User: What is the target, and where does the antibody sit?

Expert: It is 3-hydroxyacyl-ACP dehydratase from Bacteroidota. The site spans its N-terminal strand, adjoining loops and a neighbouring helix.

User: The target sequence is: MKKLFTIESVTATEPGNFRATARLNTTHEVFQGHFPEVPILPGVCSLYLIRICTETILGKKLQYVAVGTCKFSSVVEPLREETLLMNAKTEVQEETNEIKVSAELQYGTHPVLKMQALMKEVGI

The starting Fv is: VH: EVQLQQSGPELVKPGASVKMSCKASGYTSTNDWIHWNKQSHGKSLEWIGYIIPGATFNGYNHKFKGKATLTVDKSSSTAYMDVRTLTSEDSAVYYCGRSKFGSNTYWGQGTTLTVSS VL: DVLMTQTPLSLPVSLGDQASISCRSSQTDDPFIDDETLEWYLQKPGQSPKLLIYKISNRESGVPDRFSGSGSGTDFTLKISRVEAEDLGVYYCFQDLYGRQTFGGGTKLEIK

Structure prediction before any mutation:
Amino acid sequence: MKKLFTIESVTATEPGNFRATARLNTTHEVFQGHFPEVPILPGVCSLYLIRICTETILGKKLQYVAVGTCKFSSVVEPLREETLLMNAKTEVQEETNEIKVSAELQYGTHPVLKMQALMKEVGI
Amino acid sequence: EVQLQQSGPELVKPGASVKMSCKASGYTSTNDWIHWNKQSHGKSLEWIGYIIPGATFNGYNHKFKGKATLTVDKSSSTAYMDVRTLTSEDSAVYYCGRSKFGSNTYWGQGTTLTVSS
Amino acid sequence: DVLMTQTPLSLPVSLGDQASISCRSSQTDDPFIDDETLEWYLQKPGQSPKLLIYKISNRESGVPDRFSGSGSGTDFTLKISRVEAEDLGVYYCFQDLYGRQTFGGGTKLEIK
């Protein structure tokens, strides 16, 4: 019963910054879609992973308020196991308590997504 | 291999504050997750929060936000928990635990806190 | 918030009995993330919790093979095939989900 992602590490790098790694299940049904010969990780899946890793490092439940960055899609190389690598910066917005997140996601050497977004804590 | 040594028992009066320590020996990393849990007599463990030494990152159970404050001294490999405005309900054994993300936790021996008039 | 519900709360046994402890997590199965983080601990009086099982079914080094873990999704089970005196104490299930640790309420394994 393999899911799409296995988060393997979430580590602090600098104040407000973190790095995360995840294993991608390249045989997941999400890749059997629109272009089966050119597997692409859907952007909504990447946004999901970024939110979960941000929640993990901040110890908060979060939801997206706004996403302002153009997405990049990349070819997934299904014959080679690669690590999804996330580099992210977070900044709490003092007046709103919203969290500005800038993140870059790569699969091996291939960019998957680069984004900037605002998130807010759920229920507080 | 990591061993965790927690500070000794505390007997304090209501309204006071206490600061407990959790010192690591052996291999440690500034990317380790340091968790704290509370166990009241005869009850299960209740998660307080975590801190990661290498950054400003921490997270708290909302029940303990403002009650407990987690800090770390990287140079001595010692984590601290301050508990303020003590009441008898804060009497418990407090455990620190240390792990890499997704790995097994190494637990300290516990610090007994007794809050008594 | 995630809740871990253990049953039974107390489990009286005779030595040599088989014992079975259940744990249910209120966390629904995540659609995208593999999060097989369920652990079992034994705590004896005056001691820290001791890890028995990690990732649902893997025994920690030094744990006898009479202990076994199973389950998936939200429902998990710890079994002891033949209870020995050293097995008495309080058993906890545990999850670490998104950096938040949660313990079950505990099951006291005690002599009948």

How should I read the results?

Expert: All structures and outcomes come from computation, not experiment. Numbering is sequential along each chain. Antibody residues are marked heavy or light, and the rest are the target's. Each mutant is compared with the parent sequence, the best design so far, and only improvements carry forward.

User: Which is predicted to bind more strongly, the parent sequence or heavy Thr56→Asp with light Tyr98→Arg?

Expert: Heavy Thr56 in CDR-H2 grazes Pro15 and Gly16; light Tyr98 in CDR-L3 rests on the target's Ile52 and Thr56. The mutant is predicted to be far stronger and becomes the parent sequence. Aspartate grazes Pro15, arginine keeps both helix contacts, and light Ile33 gains Ile52. These small shifts hardly explain the gain, and neither change is isolated.

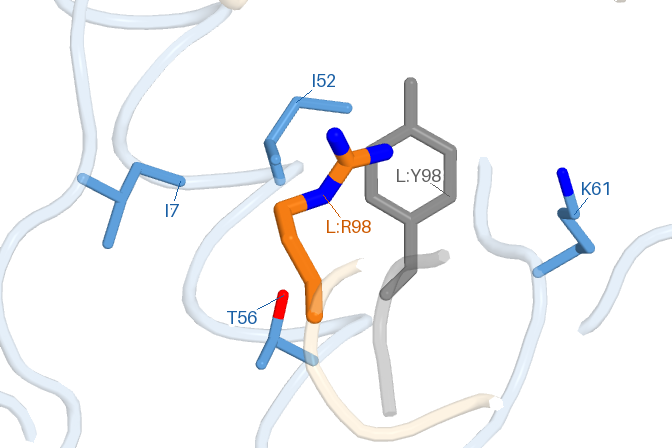
Light Tyr98→Arg near Ile52 and Thr56, with the old side chain gray, the new orange and target residues blue. The close-ups each come from a single predicted structure, whose polar contacts are dashed; the text follows the consensus of the predictions, so the two can differ.

User: Is heavy Phe57→Arg expected to give a better binder?

Expert: This CDR-H2 ring nestles among Ala12, Gly16, Asn17, Ile57 and Leu58. No, predicted binding is poorer. Arginine hydrogen-bonds to the Ile57 and Leu58 backbones but packs only against Leu58, so polar bonds apparently cannot replace the ring's broad fit.

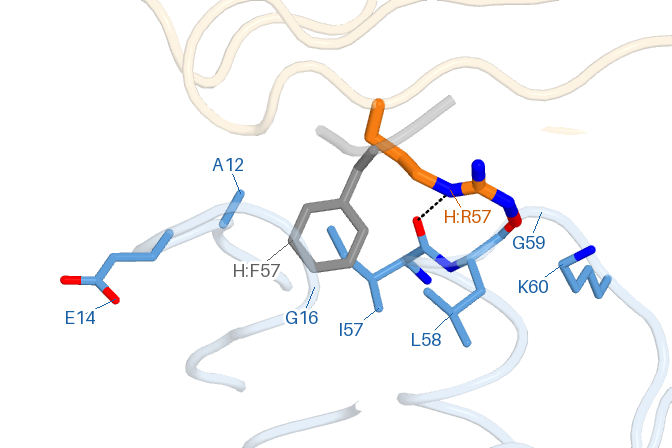
Heavy Phe57→Arg near Ala12, Ile57 and Leu58.

User: True or false: heavy Trp33→Gln, heavy Phe57→Glu and light Phe32→Tyr together cost predicted binding.

Expert: Heavy Trp33 in CDR-H1 covers Thr56 and Ile57, heavy Phe57 fills its pocket, and light Phe32 in CDR-L1 meets Leu4, Phe5 and Tyr48. True, the predicted loss is large. No reliable pose emerges, though trading two aromatics for polar groups plausibly sacrifices packing.

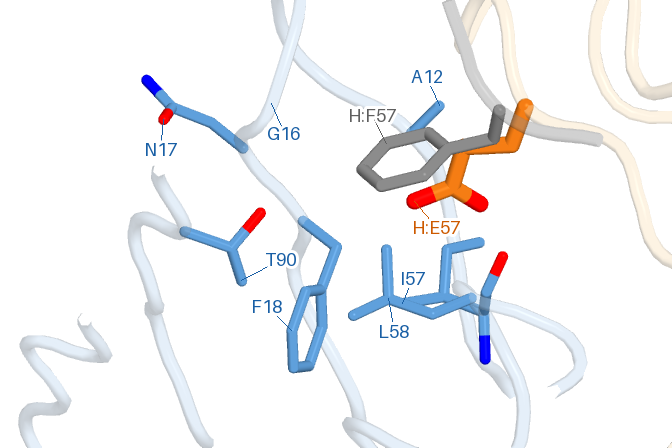
Heavy Phe57→Glu, laid onto the parent's pose, near Ala12 and Ile57.

User: Would heavy Tyr50→Trp with heavy Phe57→Met loosen the modelled grip?

Expert: Heavy Tyr50 hydrogen-bonds to the Ile57 and Gly59 backbones, beside heavy Phe57's pocket. Yes, the modelled grip loosens. Tryptophan touches both residues without those bonds, and methionine reaches only Gly16 and Ile57. Either loss could matter.

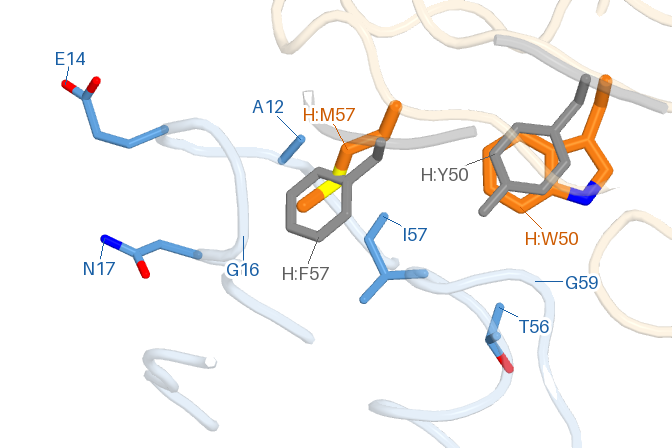
Heavy Phe57→Met and heavy Tyr50→Trp near Gly16, Ile57 and Gly59.

User: Is light Asp34→Val predicted to make a stronger partner?

Expert: This CDR-L1 aspartate lies against Lys3 and pairs its backbone with Phe5's. No, a far weaker partner is predicted. Valine keeps both contacts and adds Thr6, so contacts alone do not explain it. Losing negative charge beside Lys3 may be the cost.

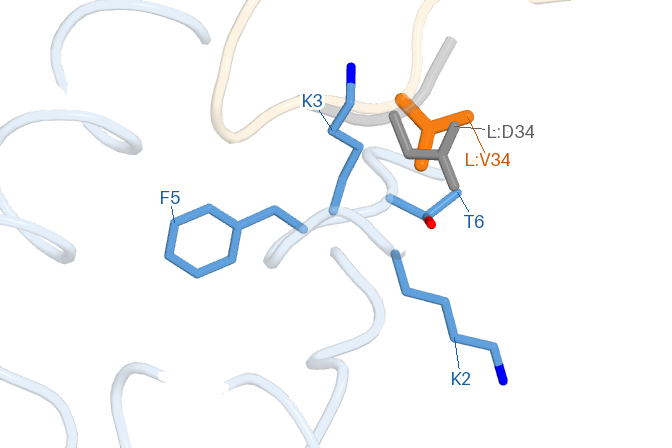
Light Asp34→Val near Lys3, Phe5 and Thr6.

User: How do heavy Tyr50→Trp, heavy Asp56→Gly and heavy Phe101→Leu together rank against the parent sequence?

Expert: Heavy Tyr50 bonds to target backbone, heavy Asp56 brushes Pro15, and heavy Phe101 in CDR-H3 spans Ile7 through Val10 plus Thr56. The parent sequence is predicted to be stronger. Tryptophan packs without hydrogen bonds, glycine has no lasting contact, and leucine keeps only Ser9 and Val10. Lost bonds and coverage may both contribute.

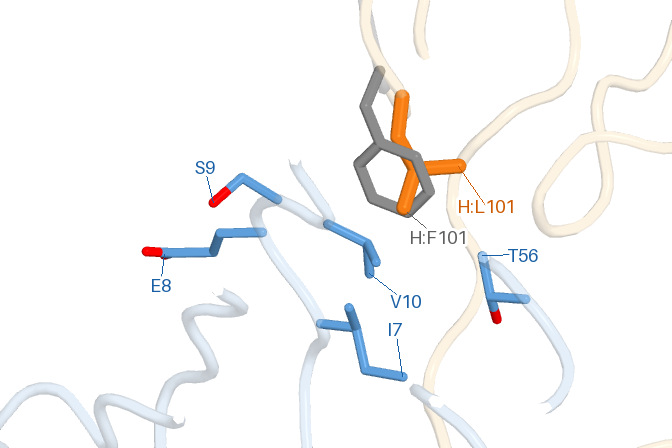
Heavy Phe101→Leu near Ile7, Ser9 and Val10.

User: Do heavy Phe57→Ser, light Asp29→Trp and light Phe32→Val improve predicted binding?

Expert: Heavy Phe57 bridges Ala12 and Ile57, light Asp29 skims Lys3, and light Phe32 leans on Leu4 and Tyr48. No, computed binding is much poorer. The pose is uncertain, but shrinking both rings probably removes useful packing.

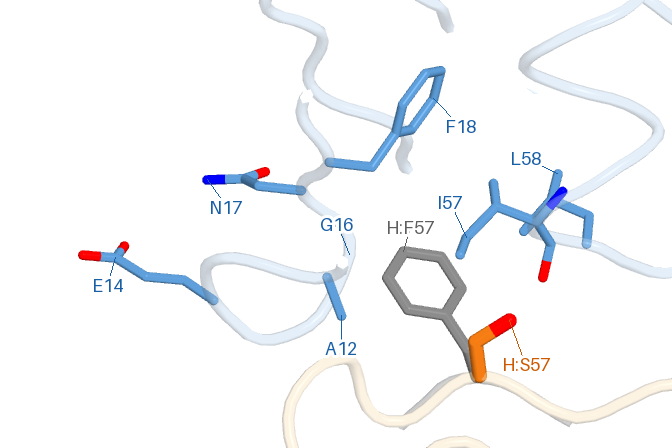
Heavy Phe57→Ser, laid onto the parent's pose, near Ala12, Ile57 and Leu58.

User: True or false: heavy Ala55→Asp with heavy Phe57→Ile costs computed binding.

Expert: Heavy Ala55 just reaches Ala12, Glu14 and Pro15, next to heavy Phe57's pocket. True, a large loss is predicted. Aspartate makes only glancing contacts, isoleucine retains just Ile57, and heavy Tyr50 loses its bond to Ile57. An underfilled pocket may unsettle the neighbours.

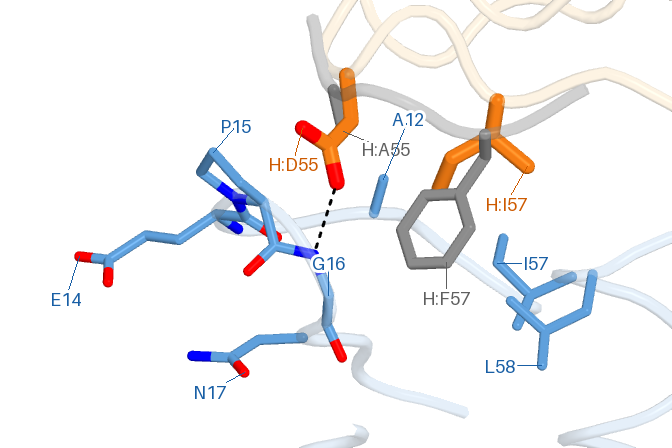
Heavy Phe57→Ile and heavy Ala55→Asp near Ala12, Pro15 and Ile57.

User: Would heavy Phe57→Pro, heavy Gly59→Thr and light Arg98→Tyr reduce the predicted grip?

Expert: Heavy Phe57 occupies its pocket, heavy Gly59 grazes the target's Gly59, and light Arg98 covers Ile52 and Thr56. Yes, the predicted grip loosens greatly. Threonine and tyrosine pack against those same partners, but proline has no stable contact and heavy Tyr50 loses both bonds, suggesting a disrupted CDR-H2.

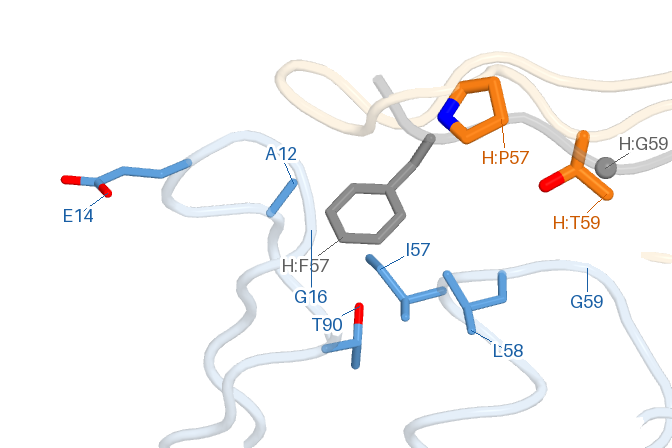
Heavy Phe57→Pro and heavy Gly59→Thr near Ile57, Leu58 and Gly59.

User: Is heavy Ala55→Trp expected to give the target a stronger partner?

Expert: The alanine lightly touches Ala12, Glu14 and Pro15. No, the prediction is a much weaker one. Tryptophan settles on Ala12 and Ile57, while heavy Phe57 loses both, along with Asn17. The bulky newcomer seems to crowd it out.

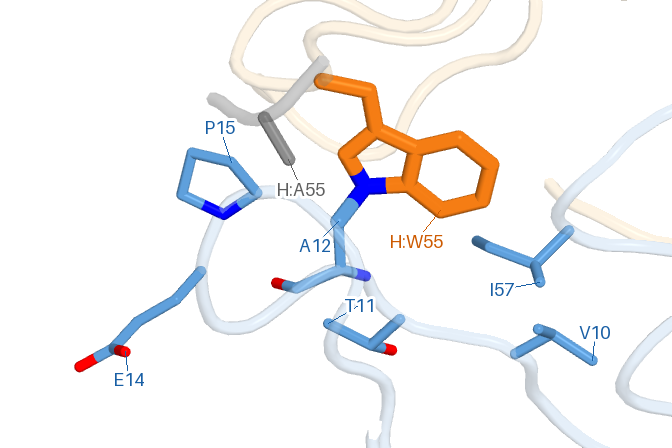
Heavy Ala55→Trp near Ala12 and Ile57.

User: How does heavy Phe101→His with light Asp34→Glu rank?

Expert: Heavy Phe101 covers Ile7 through Val10 and Thr56; light Asp34 meets Lys3 and Phe5. Predicted binding is about equivalent, so the parent sequence stays. Histidine covers only Val10 and Thr56 but bonds to Val10's backbone, while glutamate keeps the charge and bonds to Lys3's backbone. New hydrogen bonds may offset lost packing.

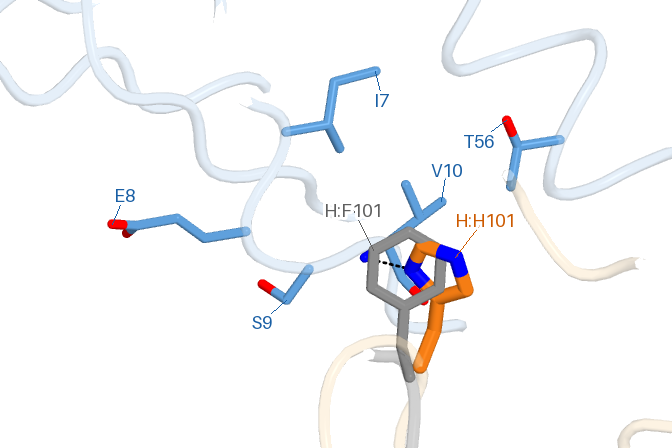
Heavy Phe101→His near Val10 and Thr56.

User: Is heavy Phe57→Leu with light Ile33→Leu predicted to be a better binder?

Expert: Heavy Phe57 fills its pocket, and light Ile33 sits among Phe5, Ile7, Tyr48 and Ile52. No, it is predicted to be far poorer. The heavy leucine keeps only Ile57, and the light one loses Tyr48 and Ile52. Shape seems to matter beyond hydrophobicity.

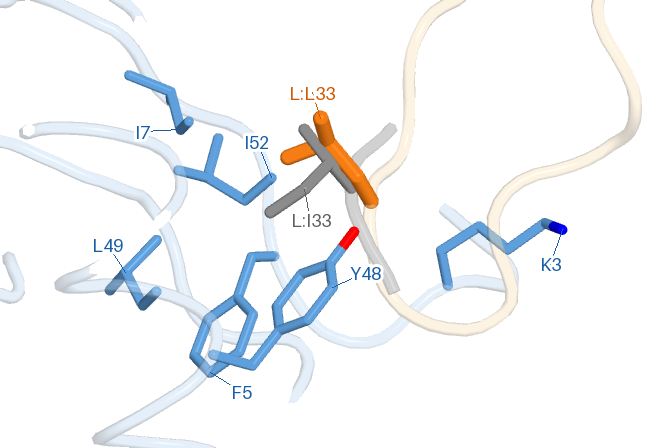
Light Ile33→Leu near Phe5, Ile7, Tyr48 and Ile52.

User: True or false: heavy Phe57→Leu, heavy Asn58→Lys and heavy Phe101→Ile cost modelled binding.

Expert: Both rings bridge strand and helix, while heavy Asn58 brushes Leu58. True, modelled binding falls sharply. No dependable pose shows why, though smaller side chains may fail to span those gaps.

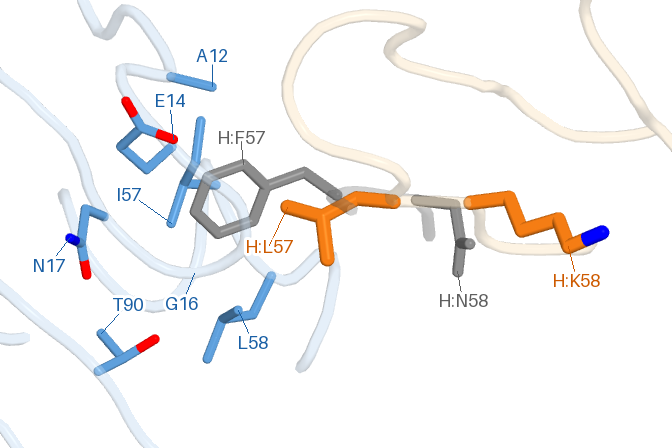
Heavy Phe57→Leu and heavy Asn58→Lys near Ile57 and Leu58.

User: Would heavy Ala55→Gly loosen the computed grip?

Expert: The alanine only skims Ala12, Glu14 and Pro15. No, the computed grip tightens, and this mutant becomes the parent sequence. Glycine forms a backbone hydrogen bond with Gly16, and heavy Ile52 reaches Ile57. Removing the methyl probably lets the loop approach more closely.

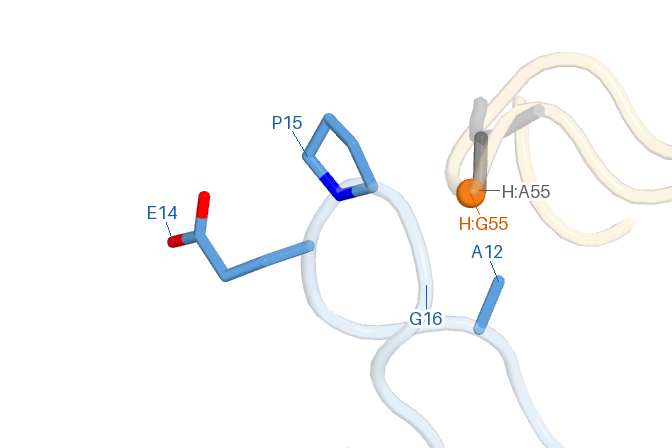
Heavy Ala55→Gly near Pro15 and Gly16.

User: Are heavy Asn31→Ser, heavy Ser99→Gly and light Phe32→Leu predicted to make a stronger partner?

Expert: Heavy Asn31 in CDR-H1 touches Thr11 and bonds to Ala12's backbone; heavy Ser99 has no persistent contact; light Phe32 rests on Leu4 and Tyr48. Yes, a stronger partner is predicted, and it becomes the parent sequence. Serine merely grazes the target and glycine stays clear. Leucine keeps the backbone bonds to Leu4 and Phe5 and adds packing against Phe5 and Cys45, while heavy Trp33 and heavy Tyr50 each gain a hydrogen bond. Leucine may fit more snugly, but no change is isolated.

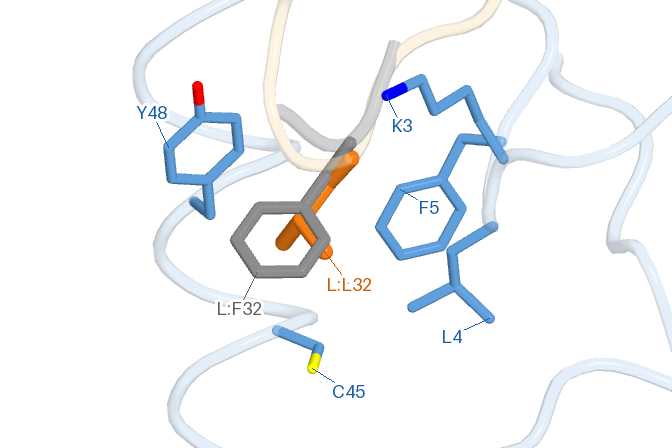
Light Phe32→Leu near Leu4, Phe5, Cys45 and Tyr48.

User: How do heavy Ser31→Thr, heavy Gly55→Arg and light Arg98→Lys together rank?

Expert: Heavy Ser31 grazes Thr11 and Ala12, heavy Gly55 bonds to Gly16, and light Arg98 covers Ile52 and Thr56. The parent sequence is predicted to be far stronger. Threonine packs against Thr11, arginine trades the Gly16 bond for contacts with Ala12 and Thr13, and lysine loses Thr56. Bulk at heavy position 55 may again contribute.

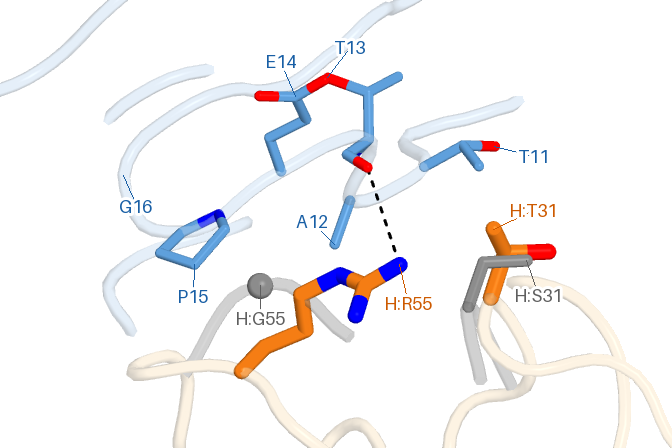
Heavy Gly55→Arg and heavy Ser31→Thr near Thr11, Ala12, Thr13 and Gly16.

User: Which design is best overall?

Expert: It carries heavy Asn31→Ser, Ala55→Gly, Thr56→Asp and Ser99→Gly, plus light Phe32→Leu and Tyr98→Arg. It is predicted to bind far better than the start, with a confidently modelled interface.

Its sequence is: VH: EVQLQQSGPELVKPGASVKMSCKASGYTSTSDWIHWNKQSHGKSLEWIGYIIPGGDFNGYNHKFKGKATLTVDKSSSTAYMDVRTLTSEDSAVYYCGRGKFGSNTYWGQGTTLTVSS VL: DVLMTQTPLSLPVSLGDQASISCRSSQTDDPLIDDETLEWYLQKPGQSPKLLIYKISNRESGVPDRFSGSGSGTDFTLKISRVEAEDLGVYYCFQDLRGRQTFGGGTKLEIK

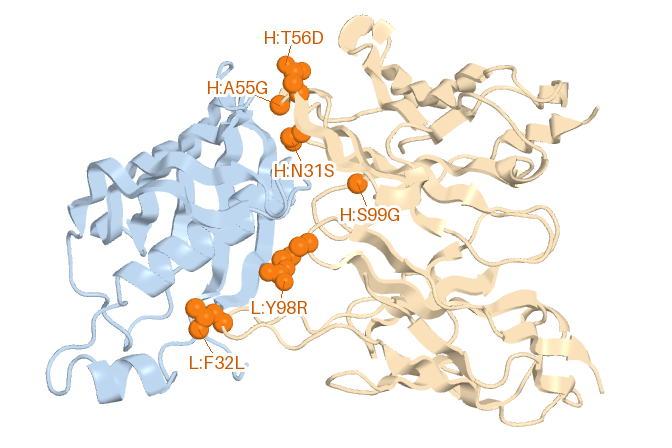
The final complex, with the target pale blue, the binder pale orange and changed side chains as orange spheres.

User: What does this target want from a binder?

Expert: The predictions favor aromatics across strand and helix: heavy Phe57 between Ala12 and Ile57, heavy Trp33 on the helix, heavy Tyr50 bonding to backbone, and a ring at heavy position 101. They favor glycine at heavy position 55, beside Gly16. In the light chain, they favor hydrophobic Leu32 and Ile33 against the target's Phe5 and Tyr48, and an acid at position 34 near its Lys3. Heavy Asp56 and light Arg98 are supported as a pair. They disfavor bulk at heavy position 55, valine at light position 34, and replacing heavy Phe57, since every mutant lacking that ring fares worse, though most carry other changes too.